# A minibinder interface on a helix-turn-helix transcriptional regulator

Target, a helix-turn-helix transcriptional regulator from Pseudomonadota: MTTTHFDQLQIAERWGLSPKTLERWRVIGTGPKYIRLPGKVIYRLCDIEAYENECLVSSTAEFRKHTKPSDQPVTTGQS

Starting design, an 85-residue minibinder: PEKLSEEELKKITALFLFLIMILKADVIKEIKALREKYPENFDQIFDYMVKNIIIPLLKEDDLAEREKRVLRILKAYYEKYIKNQ

Folding the sequences together gives this model.
Amino acid sequence: MTTTHFDQLQIAERWGLSPKTLERWRVIGTGPKYIRLPGKVIYRLCDIEAYENECLVSSTAEFRKHTKPSDQPVTTGQS
Amino acid sequence: PEKLSEEELKKITALFLFLIMILKADVIKEIKALREKYPENFDQIFDYMVKNIIIPLLKEDDLAEREKRVLRILKAYYEKYIKNQ
């Protein structure tokens, strides 16, 4: 079973942010795309990953140096 | 130097904050990178970010300590180097 939708608290936990930061981004009209329901907001996994990927491309040099564990082609060629 | 549209400002500031707050990039390094990438609009971008994102967030009680520290550093930088008459 794969979770494909998240509420605000789940995304806040994923990113280590307060939900207030996500709310601020929505107020401004930026951040990941979301689905507005009565009294709540839902994020699709695909839209969260798209947003993360957009940010990764912008910071490729720094992000790839620190967060690319798969780069262990030097040390972890086996599974 | 042309002013950036509000849509461009929203995207640039959100990305900047994502790098620092979520990816935990170095604050000073990312400020320098922002100035290098947008030398003519750096002040406009920073002013937008502080007024529309940072100050409103600092009024909230339930931010994590690391979030508050980052936001305060950015606000202090703005006040010292960018907030002009």

In the starting design, binder helix 1 lies across a largely nonpolar surface that includes target W15, L17, W25, Y51 and C55. Helix 3, the following loop and helix 4 meet a more polar stretch around target S18, K20, T21 and R24, with target I28 alongside. Below, target residues are always marked as such, and all others belong to the binder.

Every structure and binding outcome here comes from computation rather than experiment. Each trial makes one or more replacements in the reference, meaning the best design so far, and is judged against it.

## Helix 1 beside target C55 and W25

In trial 1, the L19H+D62E variant is predicted to gain affinity for the target. L19 only rests against target S59, whereas H19 keeps that contact and adds a hydrogen bond to the backbone of target C55. E62 merely grazes target S18 and K20, where D62 packs against the lysine. A polar ring plausibly suits this spot better than leucine, though neither replacement is tested alone. Both enter the reference.

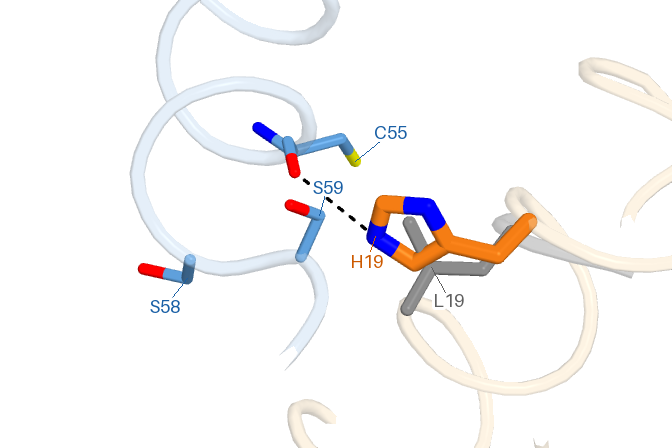
L19H beside target C55, S58 and S59, with the old side chain in gray, the new one in orange and target residues in blue. The close-ups each come from a single predicted structure, whose polar contacts are dashed; the discussion ignores those that don't recur across predictions.

According to the prediction, the L17Q variant of trial 2 binds better than the reference. Binder L17 has no lasting partner, while Q17 lies against target W25 and hydrogen-bonds to it, which a leucine side chain cannot do. That bond may explain the gain in this pose, but other contacts change too: E60 forms a salt bridge with target R24, for example, and F18 leaves target W15. Q17 is carried forward.

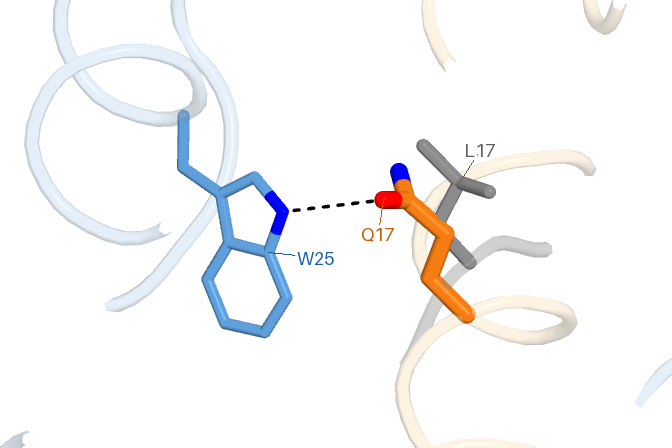
L17Q beside target W25.

What Q17W does in trial 3 is sharply reduce predicted binding. The hydrogen bond to target W25 disappears, and the new indole only brushes that residue. The binder shifts, separating I22 from target W25 and breaking the salt bridge between E60 and target R24. Tryptophan may be too bulky to settle here. The reference keeps Q17.

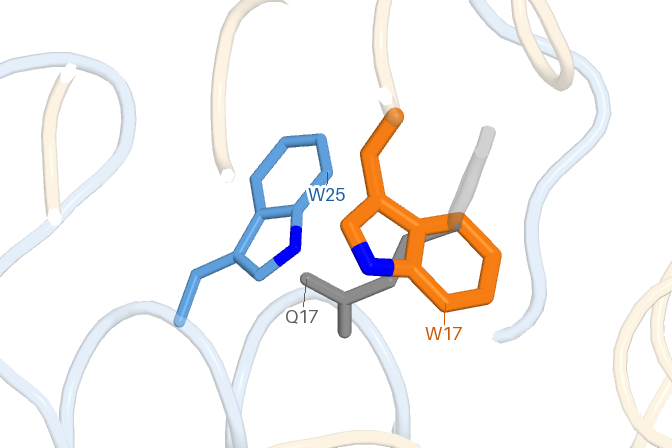
Q17W beside target W25.

## Around target W25, I28 and T30

For trial 4, A25E+K29S+Y48W, the direction of predicted binding is upward. Y48 only skims target I28, while W48 packs against both target I28 and T30. Positions 25 and 29 have no stable target contact before or after, so the broader ring is a plausible contributor, although it is not isolated. The pose moves: M21 reaches target W25, N52 gains a backbone hydrogen bond with target R24, and Q17 loses its hydrogen bond. All three replacements are kept.

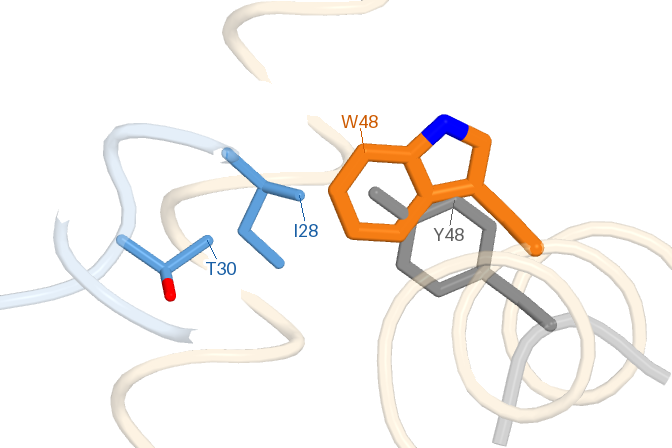
Y48W beside target I28 and T30.

The short version for Q17F, trial 5: likely no change in computed binding. F17 touches target W25 more lightly than Q17 does, and M21 moves from target W25 to target L17. Glutamine no longer makes its hydrogen bond in this reference, which may be why giving it up costs little. The reference stands.

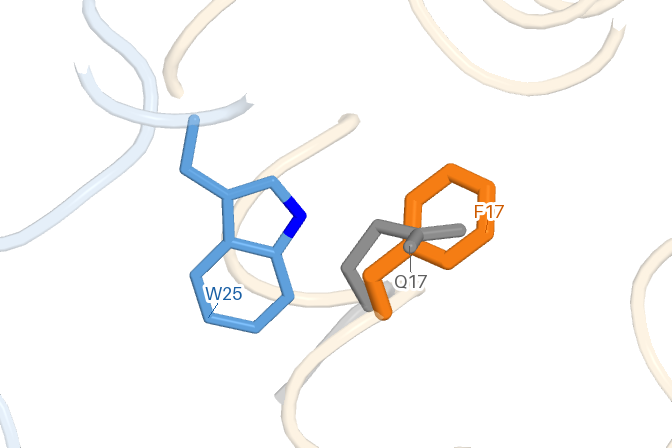
Q17F beside target W25.

In trial 6, the I22L+E30F+N52E variant is expected to lose a great deal of affinity. In the reference, I22 nestles among target W15, L17 and W25, N52 engages target R24 and I28, and E30 has no regular partner. The variant cannot be placed reliably on the target, so there are no new contacts to show which replacement does the harm. None is kept.

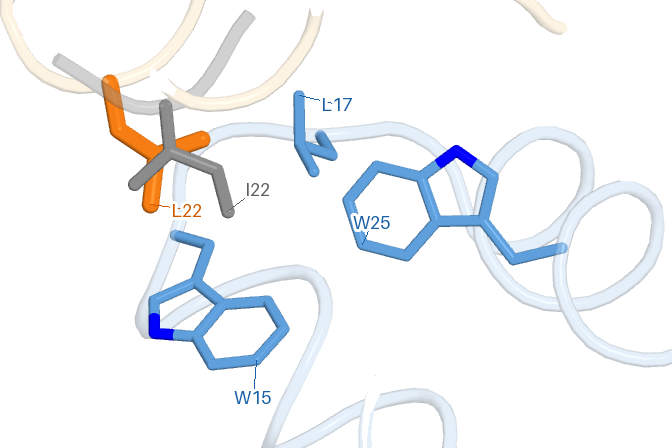
I22L among target W15, L17 and W25.

## Helix 1 along target W15, Y51 and C55, and the binder loop

According to the prediction, the L15F+L57K+E62G variant of trial 7 binds far worse than the reference. L15 ordinarily sits against target C55 and S58, L57 sits against target T21 and R24, and E62 makes only glancing contacts. No dependable pose emerges for the variant. Crowding by phenylalanine, repulsion between lysine and target R24, and a looser loop are all possible causes. The set is dropped.

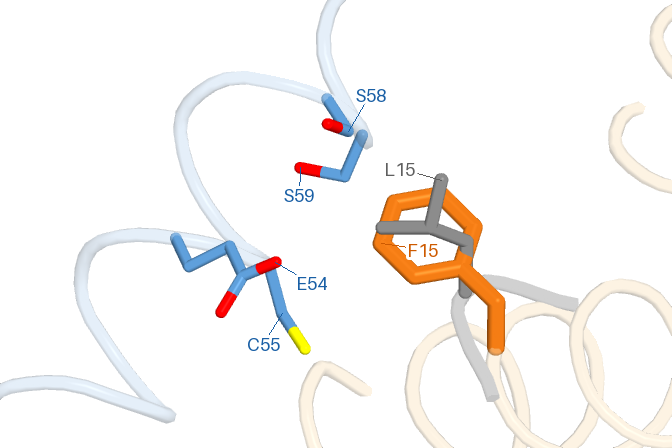
L15F near target E54, C55, S58 and S59.

What L15A+A64K does in trial 8 is boost predicted binding. The smaller A15 keeps target C55 and releases target S58, while nearby A14 gains target Y51 and F18 regains target W15. In the loop, K64 trades alanine's backbone hydrogen bond with target S18 for packing against target G16 and L17. Less bulk may let helix 1 seat better, and lysine's long carbon chain offers extra surface, but their shares cannot be separated. Both join the reference.

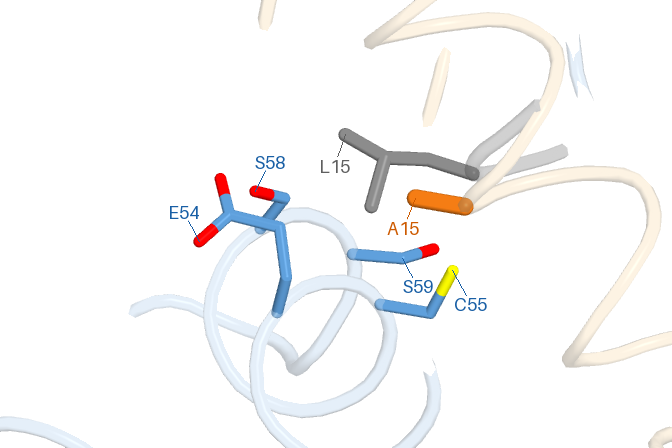
L15A near target E54, C55, S58 and S59.

For trial 9, A14G+A15T, modelled binding moves downward. A14 packs its methyl group against target T30 and Y51, whereas G14 offers only a backbone hydrogen bond to that tyrosine. T15 reaches target S58 as well as target C55, and K11 gains a salt bridge with target E54. Lost packing and the lower helix propensity of glycine and threonine may outweigh these additions. Both alanines stay.

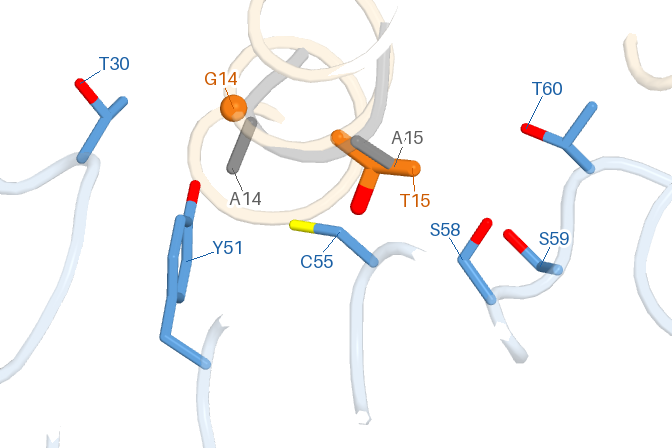
A14G+A15T near target T30, Y51, C55, S58, S59 and T60.

The short version for I22V, trial 10: predicted binding is about the same. Valine, one carbon smaller, still meets target W15 and L17 but no longer reaches target W25. Elsewhere, H19 gains a hydrogen bond to target S59 and F18 loses target L56. This nonpolar patch appears to tolerate a slightly smaller branched side chain. The reference retains I22.

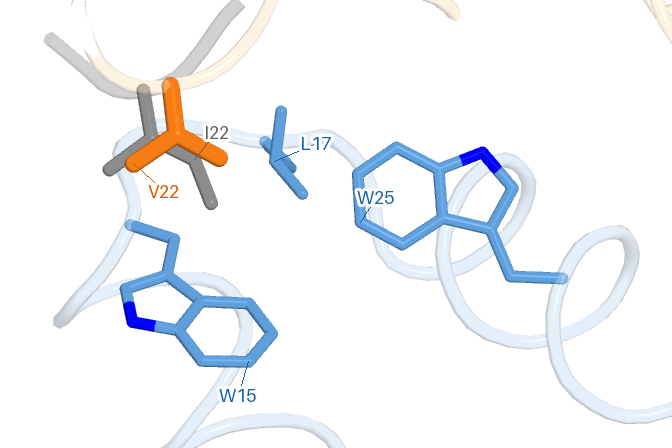
I22V among target W15, L17 and W25.

## The edges at target G16 and S59

In trial 11, the F16K+P56V+K64N variant is predicted to lose much of its affinity. The reference has P56 against target R24 and K64 against target G16 and L17, while F16 has no persistent target contact. The variant's placement is too uncertain to interpret. Replacing a nonpolar ring with a charge, or removing a proline, could alter the binder's own shape, but that is conjecture. Nothing is carried forward.

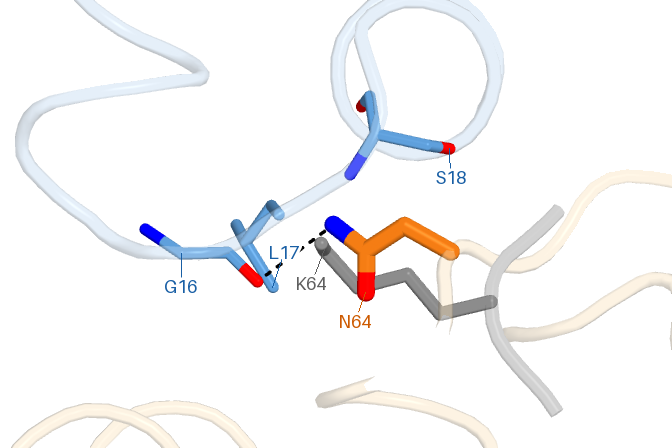
K64N near target G16, L17 and S18.

According to the prediction, the H19I+E30D variant of trial 12 binds far worse than the reference. Isoleucine cannot reproduce the side-chain hydrogen bond from H19 to the backbone of target C55, whereas E30 has only a faint contact with target S59 to lose. This fits a role for histidine, as trial 1 does, but the replacements are paired and no trustworthy pose supports the inference. H19 and E30 stay.

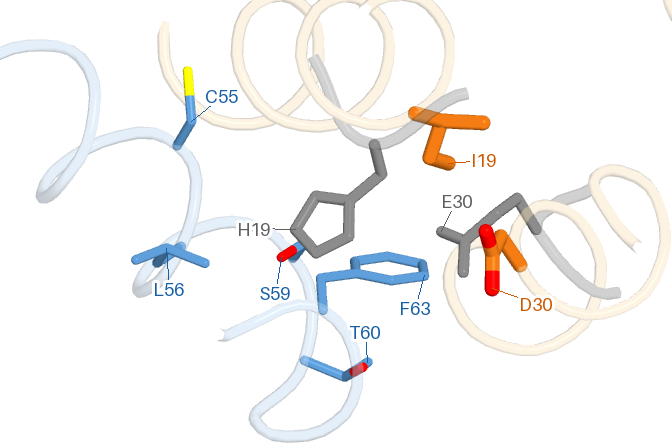
H19I+E30D near target C55, L56, S59, T60 and F63.

## Helices 1 and 3 along target R24 to T30

What K10R+N52E does in trial 13 is greatly reduce predicted binding. R10 hydrogen-bonds to the backbone of target I28 in place of lysine's packing against target G29 and T30. Binder E52 still touches target I28 but lacks the backbone hydrogen bond that N52 makes with target R24. A14, I22 and W48 also lose packing, which suggests a disturbance spreading across both helices. Neither replacement is kept.

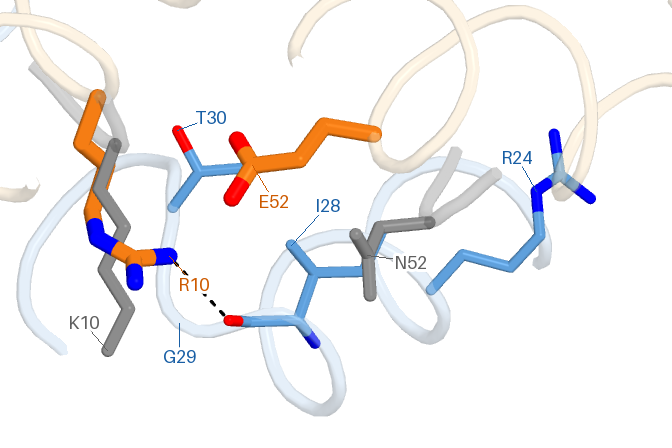
K10R+N52E near target R24, I28, G29 and T30.

For trial 14, K10R+E30A, predicted binding moves in neither direction. R10 again bonds to the backbone of target I28, this time while staying against target G29 and T30. A30 gives up a marginal contact with target S59, and A15 and F18 lose some packing. Since arginine is tolerated here, suspicion for trial 13 falls on N52E. The reference is unchanged.

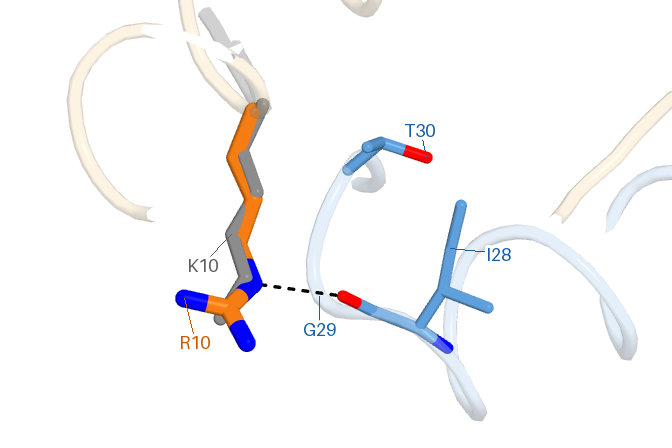
K10R near target I28, G29 and T30.

The short version for Q17L+I53A, trial 15: likely no change in modelled binding. Position 17 loosens its contact with target W25, and A53 only grazes target R24 and I28, where I53 packs against the latter. In possible compensation, H19 bonds to target S59 and M21 meets target L17. As in trial 5, glutamine seems replaceable once its hydrogen bond is absent. The reference keeps Q17 and I53.

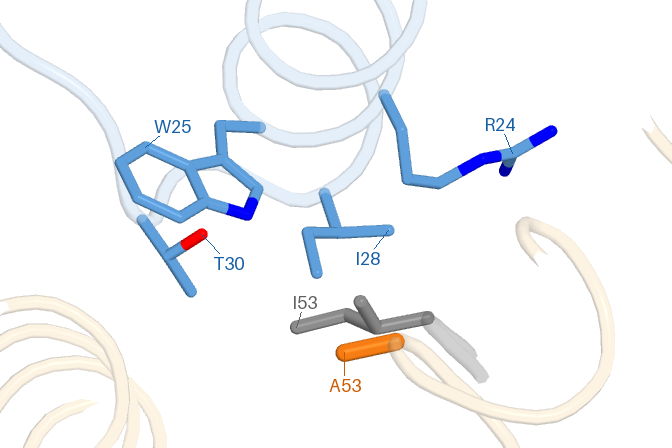
I53A near target R24, W25, I28 and T30.

## Across target Y51, T30 and K20

In trial 16, the F18Y+W48F+L57N variant is expected to lose affinity. F18 fits among target W15, Y51, E52, C55 and L56, but Y18 retains only target E52 and C55, perhaps because its hydroxyl suits that mostly nonpolar space poorly. The smaller F48 leaves target I28 and T30, and the polar N57 leaves target T21 and R24. The binder shifts, gaining a salt bridge from E62 to target K20. Each replaced position loses packing, so none can be singled out, and none is kept.

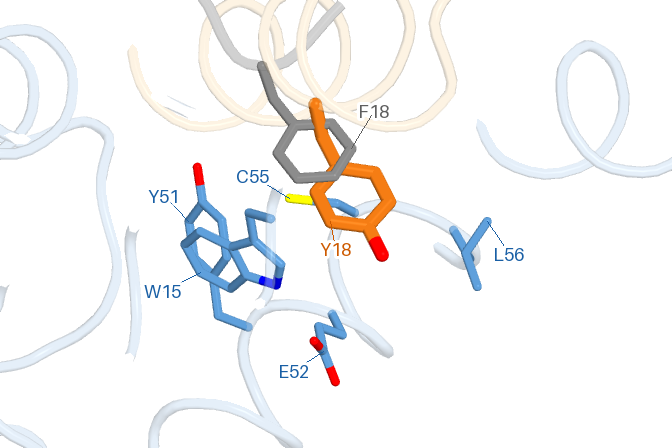
F18Y among target W15, Y51, E52, C55 and L56.

According to the prediction, the K10R variant of trial 17 binds much like the reference. Arginine preserves the packing against target G29 and T30 and adds a hydrogen bond to the backbone of target I28, with no evident benefit. This points to N52E as the harmful part of trial 13, at least alongside R10. K10 stays.

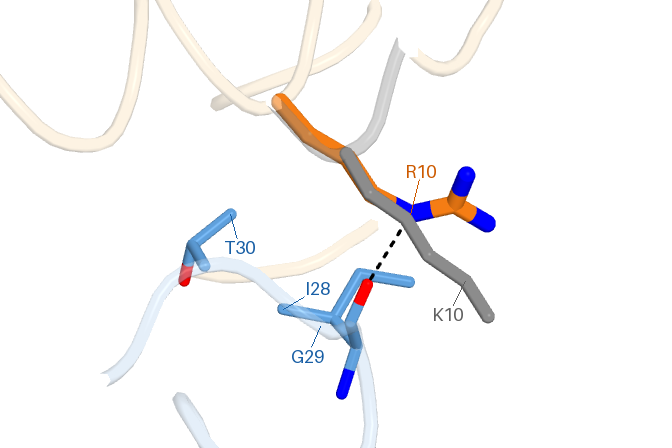
K10R near target I28, G29 and T30.

What Q17T+E60L does in trial 18 is cut predicted binding steeply. The shorter T17 scarcely reaches target W25. L60 still lies against target K20, but without glutamate's complementary charge. Farther away, K10, A14 and W48 all lose target T30. That loss may matter most, though the local contacts do not explain how it arises. Both replacements are discarded.

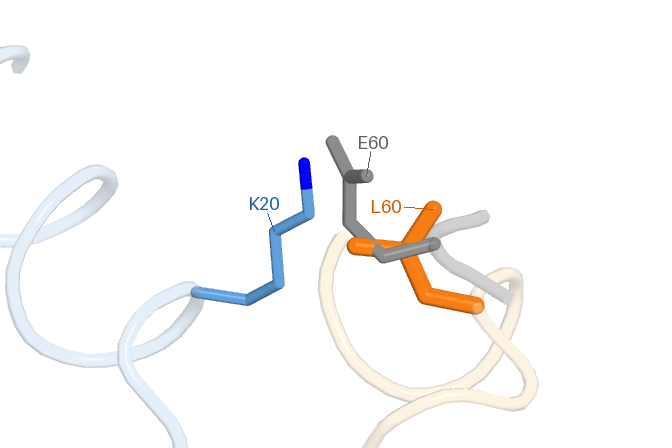
E60L beside target K20.

## The whole interface

The best design overall is the reference set in trial 8, carrying L15A+L17Q+L19H+A25E+K29S+Y48W+D62E+A64K. It is predicted to bind far better than the starting design, and its interface is modelled with confidence.

Final sequence: PEKLSEEELKKITAAFQFHIMILKEDVISEIKALREKYPENFDQIFDWMVKNIIIPLLKEDELKEREKRVLRILKAYYEKYIKNQ

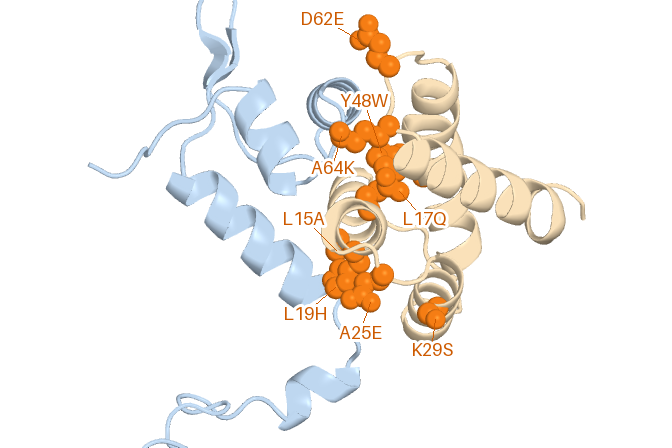
The final complex, with the target in pale blue, the binder in pale orange and side chains that differ from the start as orange spheres.

On helix 1, the predictions favor a nonpolar center: phenylalanine at 18 among target W15, Y51 and C55, and isoleucine or valine at 22 against target W15 and L17. Around it they favor small, helix-forming alanines at 14 and 15, a histidine at 19 that can bond to the backbone of target C55, and lysine or arginine at 10 beside target G29 and T30. Glutamine suits position 17 next to target W25, although phenylalanine and leucine are tolerated where its hydrogen bond is already absent.

Beyond helix 1, the favored design has a broad tryptophan at 48 over target I28 and T30, a neutral asparagine at 52, and nonpolar P56 and L57 against target R24. Glutamates at 60 and 62 lie by target K20, and K64 reaches target G16 and L17. E67 hydrogen-bonds to target S18 and T21, and K37 to the backbone of target S58, but neither position is tested.

The predictions argue most directly against tryptophan at 17 and glutamate at 52. With less certainty, since the evidence comes from combined replacements, they also discourage glycine at 14, added polarity at 18 or 57, a smaller ring at 48, nonpolar side chains at 19 or 60, and changes that draw the binder away from target T30.